# A two-helix minibinder against a Vagococcus transaldolase family protein

The binder covered a largely helical surface of a transaldolase family protein from Vagococcus. There a helix bearing leucines and a glutamate adjoins a tyrosine-containing loop, beyond which a second helix presents both basic and aliphatic side chains.

Target sequence: MASIKQSHPETSLLATAIYSAEQMYLAALAGCQYIAPYVNRMQVAGIDPYEEIHLARTFIDQKDLTAQIMGASFKNTRQIKKSYQAGAHVTTVAPDVLKQMSTQTIVEQAIAQFEKDSRSLS

Starting binder, 65 residues: SPIIAALLAGIAALQPPIDKIASELDAGEDSDEEFARKQKEAQALIKERTSLTKQAIKLILEENN

Backbone model:
């Protein structure tokens, strides 16, 4: 386990551009702090991103892993909402989705959603 | 483990072609026929990466003692 984290510099690549629950399992086992499922890209590829997020959140919780699921690749606010409902801890938001959410900055939205995740985890 | 390292390398090598197809689907500029073809191609690559990923997970969990 330690050798994966230390001897494989590509380990950070495991945590982004995620298209399956299994990729999230692997990134969590490798000790990645943030794991980024690409929600809209999964949907356009015909994959249910919310089922994958749910499976990964269950795995992380059951194994007591420290990884946080950070939803990414959003086209609209409904996808953000559904990602949180499925078990995502935080999200990132592209500029075009920020326009749909009015004037909030990416930083302010990330902080606000992080605080919602902390509240739902308690 | 050289086997786990090889699996991780194979997993990483599949990332660029998957990202390319997924970003093209996301752009929304394809005809219905091109979209369906690209969607099938993306799913095949994602399935291949998932297979390598499952193998890596199995070995990691077995070595976790």
């Amino acid at each position: 386990m330690a050798s994966i984290k230390q001897s494989h510099p590509e380990t950070s690549l495991l945590a982004t551009a995620i298209y399956s629950a299994e990729q999230m399992y692997l990134a969590a086992l490798a000790g990645c702090q943030y794991i980024a499922p690409y929600v809209n890209r999964m949907q356009v590829a015909g994959i249910d991103p919310y089922e994958e997020i749910h499976l990964a959140r269950t795995f992380i919780d059951q194994k007591d892993l420290t990884a946080q699921i950070m939803g990414a690749s959003f086209k609209n606010t409904r996808q953000i909402k559904k990602s949180y409902q499925a078990g995502a801890h935080v999200t990132t938001v592209a500029p075009d989705v920020l326009k749909q959410m009015s004037t909030q900055t990416i930083v302010e939205q990330a902080i606000a959603q992080f605080e919602k995740d902390s509240r739902s985890l308690s | 483990s050289p086997i786990i390292a090889a699996l991780l390398a194979g997993i990483a090598a599949l990332q660029p072609p998957i990202d390319k197809i997924a970003s093209e689907l996301d752009a929304g500029e394809d005809s219905d026929e091109e979209f369906a073809r690209k969607q099938k191609e993306a799913q095949a690559l994602i399935k291949e990466r998932t297979s390598l990923t499952k193998q890596a997970i199995k070995l990691i969990l077995e070595e976790n003692n």

Nothing was tested in the laboratory: all structures and effects on binding were computed. Each variant was built on, and compared with, the best design so far, called the reference. This was initially the starting binder.

## The outer contacts and the long face of helix 2

A5F/S23G/Q39A was predicted to bind much more weakly. Binder Q39 had hydrogen-bonded to the backbone of target V44 and rested against A45, whereas alanine only grazed V44. In helix 1, F5 brushed target H8 and E10, and G23 stayed marginally in touch with R41. The lost bond was a plausible cost, as was glycine's poor helix propensity, but their effects could not be separated.

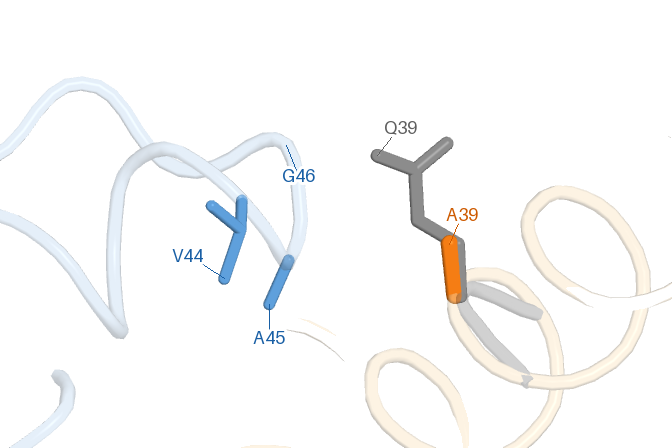
Q39A beside target V44, A45 and G46, with the old side chain gray, the new one orange and target residues blue. These views use one predicted model apiece and draw its polar contacts as dashes; some don't hold up in repeat predictions, and the text doesn't count them.

A5Q/L25Q/L61F was predicted to diminish binding. Binder position 5 remained out of contact, Q25 offered target V44 a more polar partner, and F61 reached target F59 as well as L29. Elsewhere, binder F35 met target V44, but D19 lost its hydrogen bond to target Y19, and L8 and A22 also lost contacts.

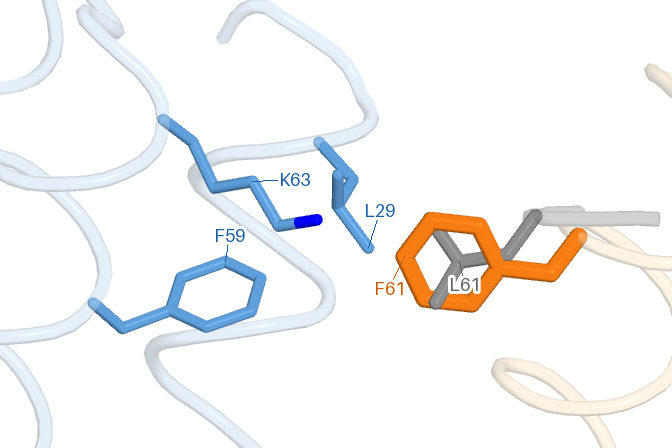
L61F near target L29, F59 and K63.

For I46N/I57Y, the prediction was much weaker binding. Binder N46 still touched target Y19 and I47 and added a hydrogen bond to the Y19 backbone. Binder Y57 retained the isoleucine's neighbours, target E22, Y25, L26 and L29. The contacts did not explain the decline, although burying an amide or fitting a bulky ring may have been costly.

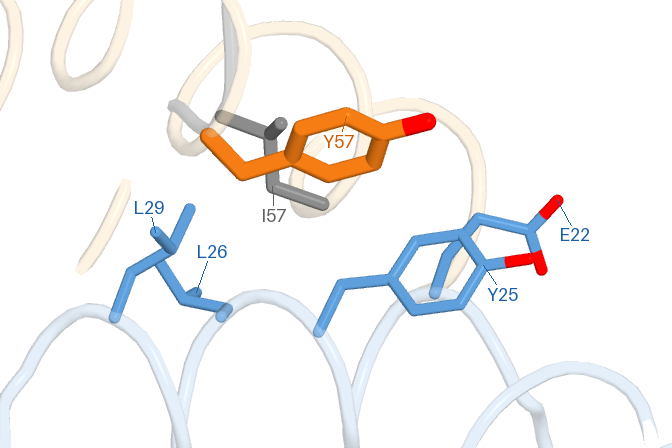
I57Y among target E22, Y25, L26 and L29.

## The loop around target A17 and Y19

D19F/Q43L/R49Q was predicted to bind more weakly. The three original binder residues had hydrogen-bonded, respectively, to target Y19 and the backbones of A45 and A17. Instead, F19 lay against target A17, L43 touched A45 and I47, and Q49 skimmed Q23. These contacts, and a new bond from binder Q15 to the A17 backbone, apparently did not compensate.

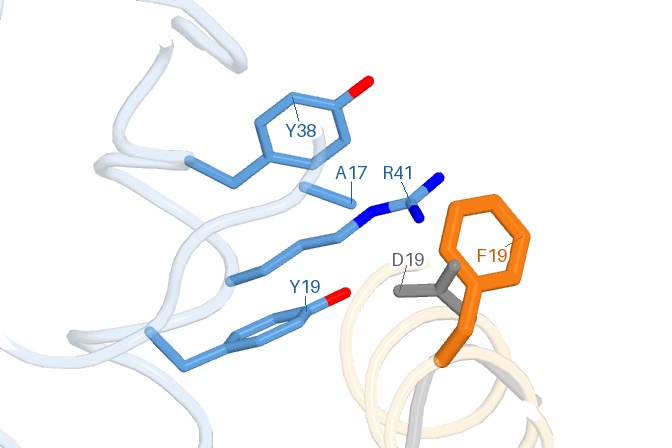
D19F with target A17, Y19, Y38 and R41.

I18K/L25M/R49D was predicted to diminish binding sharply. No reliable arrangement of the complex emerged, so new contacts could not be assigned. The variant put a charge where binder I18 had met the ring of target Y19, altered the partner of target V44, and reversed the charge beside target A17 and Q23.

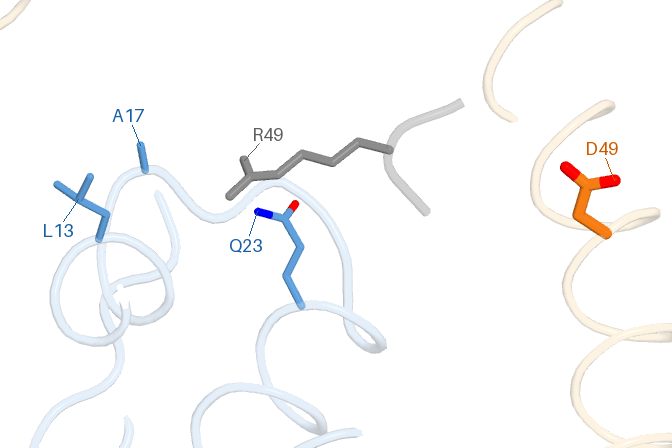
R49D near target L13, A17 and Q23, with the variant superimposed on the earlier design's pose.

D19L alone was predicted to weaken binding. Leucine touched target A17 but could not reproduce the aspartate's hydrogen bond to target Y19, and binder A22 lost contact with target R41. The site seemed to favour a polar acceptor over added hydrophobic surface.

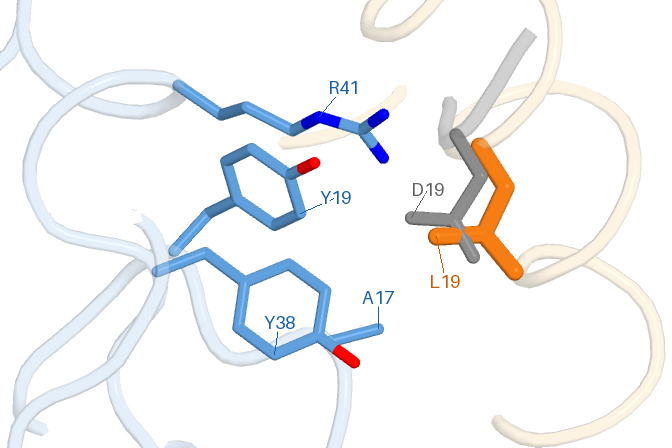
D19L beside target A17, Y19, Y38 and R41.

The R49F variant was also predicted to bind more weakly. Phenylalanine preserved the contact with target Q23 but had no side-chain donor for the A17 backbone. Losing that hydrogen bond may have mattered, or the rigid ring may have suited these polar surroundings poorly.

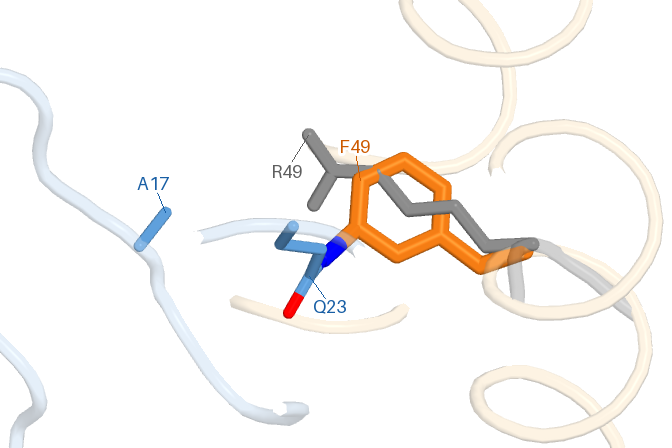
R49F near target A17 and Q23, with the old binder superimposed on the new pose.

## Target R41 and its neighbours

D26E was predicted to boost binding. At the end of helix 1, glutamate kept the hydrogen bond to target N40 and the salt bridge to R41, gave up the bridge to K75, and settled against R41 and V44. Binder D19 also gained a salt bridge to R41. One extra methylene seemingly improved the fit while preserving the charge, and this variant became the reference.

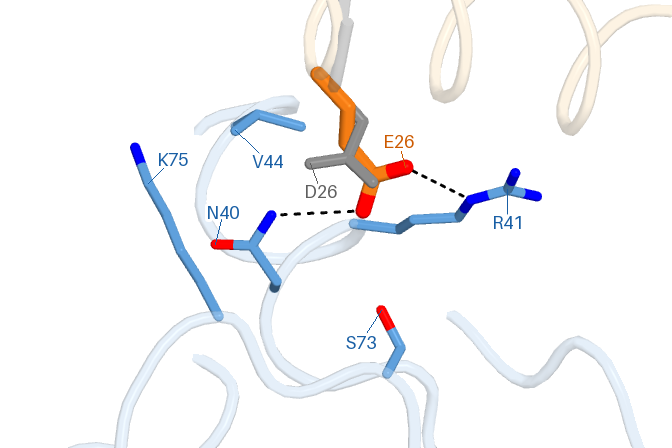
D26E with target N40, R41, V44, S73 and K75.

I18R/E63L was predicted to bind much more weakly. Binder R18 still met target Y19, and position 63 made no persistent contact with either side chain, but the salt bridge from binder D19 to target R41 disappeared. A positive charge next to D19 may have disturbed that pairing, though position 63 could have contributed indirectly.

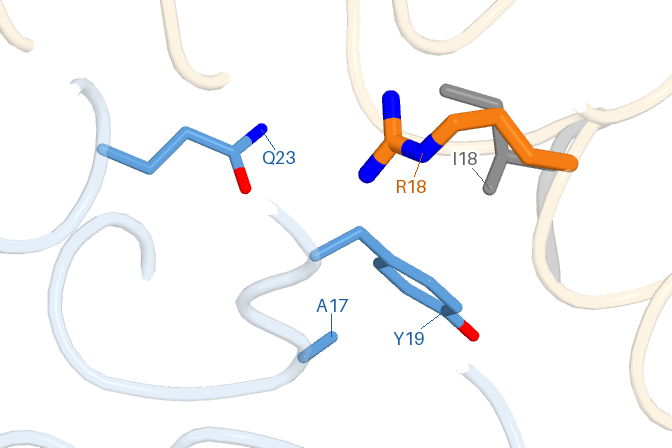
I18R beside target A17, Y19 and Q23.

With D19Y, predicted binding weakened. The new binder tyrosine leaned against target R41 but forfeited both the salt bridge to it and the hydrogen bond to target Y19. As with leucine and phenylalanine, a larger, uncharged side chain seemed a poor replacement for the carboxylate.

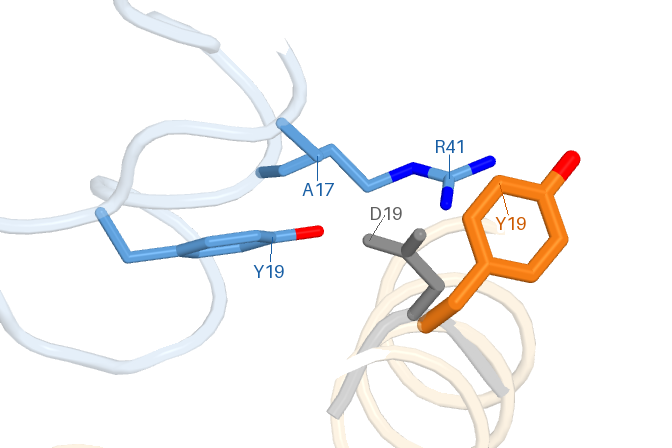
D19Y with target A17, Y19 and R41.

## Across the middle of the interface

T50K left predicted binding essentially unchanged, and the reference was retained. Lysine in helix 2 lost the threonine's hydrogen bond to target S20 and stayed against E22, without forming a salt bridge. The S20 bond therefore appeared dispensable.

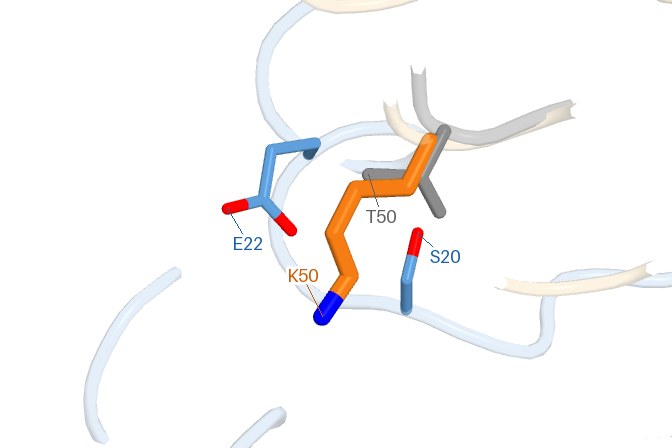
T50K beside target S20 and E22.

A22Q was predicted to diminish binding. Binder Q22 kept the alanine's contacts with target Y19 and R41 and bonded to the R41 backbone, while binder S23 also bonded to R41. However, the hydrogen bonds from binder D19 to target Y19 and from binder E26 to target N40 were lost. The larger residue probably displaced its neighbours from their partners.

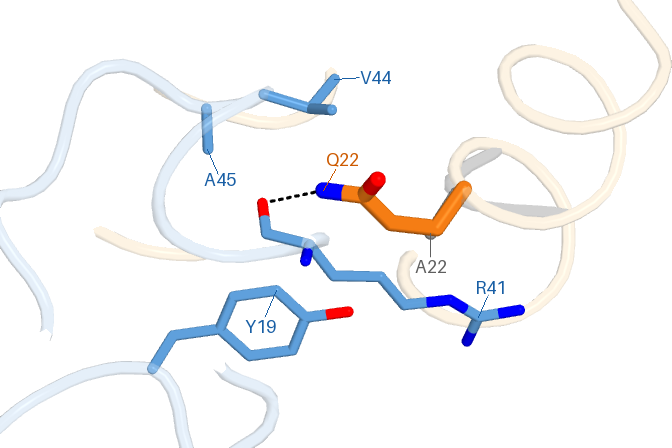
A22Q near target Y19, R41, V44 and A45, with the old binder superimposed on the new pose.

Weaker binding was predicted for Q43G. Binder Q43 had hydrogen-bonded to the backbone of target A45, and glycine made no lasting contact. Like the earlier leucine, it could not supply that bond, and it may also have loosened helix 2.

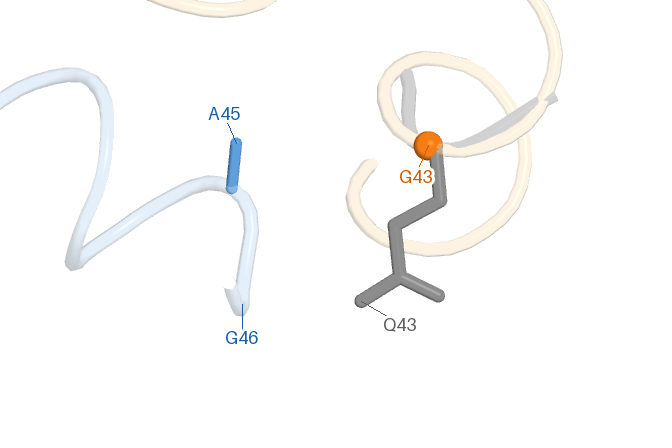
Q43G next to target A45 and G46.

## The helix bearing target E22, and its flanks

A12G/T50K/T53L was predicted to bind more tightly and became the reference. Binder L53 added target Q23 to the threonine's contacts with E22 and L26, K50 lay along target S20 and E22, and position 12 stayed out of contact. The hydrogen bond to the target A17 backbone passed from binder R49 to Q15, and binder L8 and L25 reached target E10 and A45, respectively. Since T50K alone had been neutral, fuller packing by leucine was a reasonable explanation, but it was not isolated.

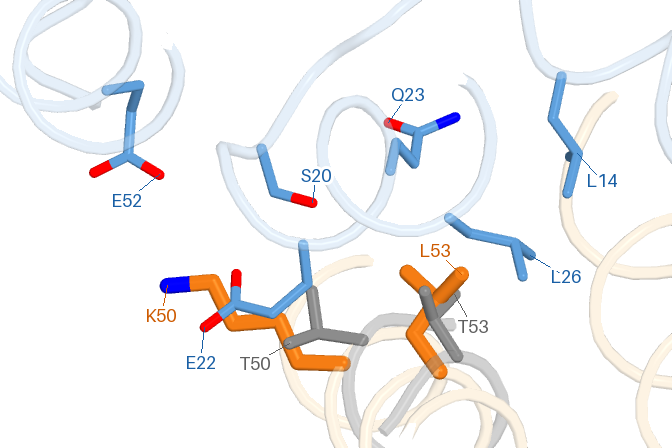
T53L and T50K with target L14, S20, E22, Q23, L26 and E52.

Q15Y/I46Y was predicted to diminish binding greatly. Binder Y15 touched target A17 without the glutamine's backbone bond. Binder Y46 bonded to target E52 and touched S20 and I47, but abandoned target Y19. The new contacts of binder L8 and L25 vanished as well. Although binder K50 gained a salt bridge to target E22, the two rings apparently fitted less well.

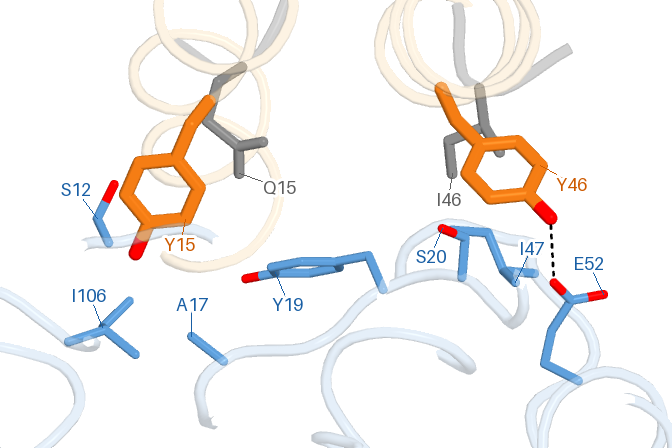
I46Y and Q15Y with target S12, A17, Y19, S20, I47, E52 and I106.

Tighter binding was predicted for R49Q/K54R, which was carried forward as the reference. Binder R54 added a salt bridge to the lysine's contact with target E22. Binder Q49 only grazed target Q23, but Q15 now hydrogen-bonded to that residue. Binder L61 reached target K63, while the L8 contact with target E10 and the D19 bridge to target R41 lapsed. R49 had already lost its bond to target A17, which may have made it easier to replace than before, although neither substitution could be credited alone.

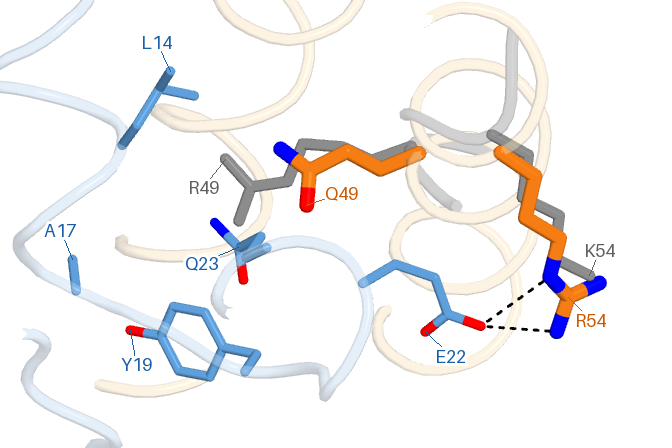
R49Q and K54R near target L14, A17, Y19, E22 and Q23.

E26R/Q43Y was predicted to bind far more weakly, and the binder shifted on the target. Binder R26 lost the glutamate's interactions with target N40 and R41, and Y43 lost the bond to the A45 backbone; neither found a stable partner. Repulsion between R26 and target R41 was a likely contributor, alongside the change at position 43.

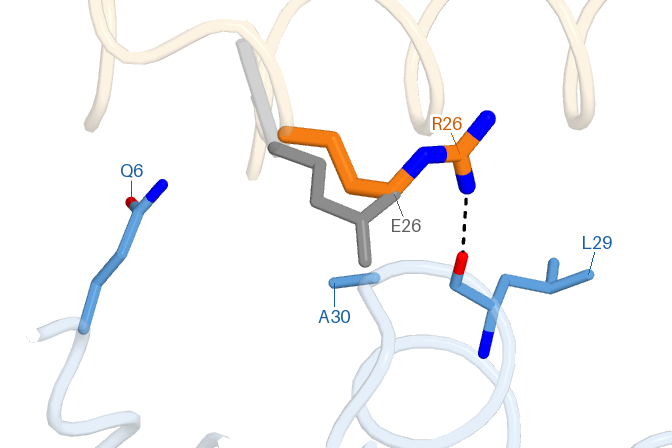
E26R with target Q6, L29 and A30, the old binder superimposed on the new pose.

## What the target asks of a binder

The best design carried A12G/D26E/R49Q/T50K/T53L/K54R. It was predicted to bind much more tightly than the starting binder, with a confidently modelled interface.

Final binder: SPIIAALLAGIGALQPPIDKIASELEAGEDSDEEFARKQKEAQALIKEQKSLLRQAIKLILEENN

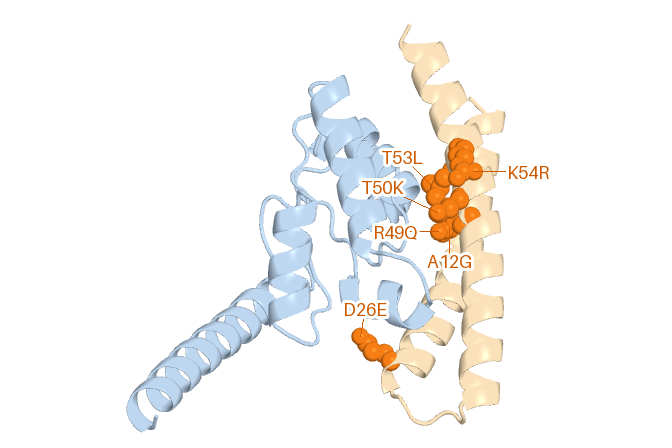
The final complex, with the target pale blue, the binder pale orange and side chains that differ from the start as orange spheres.

The predictions favoured complementary charges in two regions. On helix 1, they preferred glutamate at position 26 for target N40 and R41, and aspartate at 19 for target Y19. On helix 2, the final design paired R54 with target E22, and K50 with E22 and E52, though K50 alone had brought no predicted gain.

Aliphatic side chains carried much of the remaining modelled interface. Binder I18, I46 and the small A22 surrounded target Y19, L25 covered target V44 and A45, and L53, I57 and L61 followed the target helix bearing L26 and L29. Glutamines at binder positions 15, 39 and 43 bonded to the backbone of target A17, V44 and A45, respectively.

The predictions argued against replacing D19 with a hydrophobic or aromatic residue, enlarging A22, or removing the Q43 side chain. With less certainty, because other substitutions accompanied them, they also disfavoured positive charges at binder positions 18 and 26 and tyrosine at 15, 46 or 57. Added contacts seldom improved predicted binding when they came at the expense of the polar interactions around target Y19 and R41.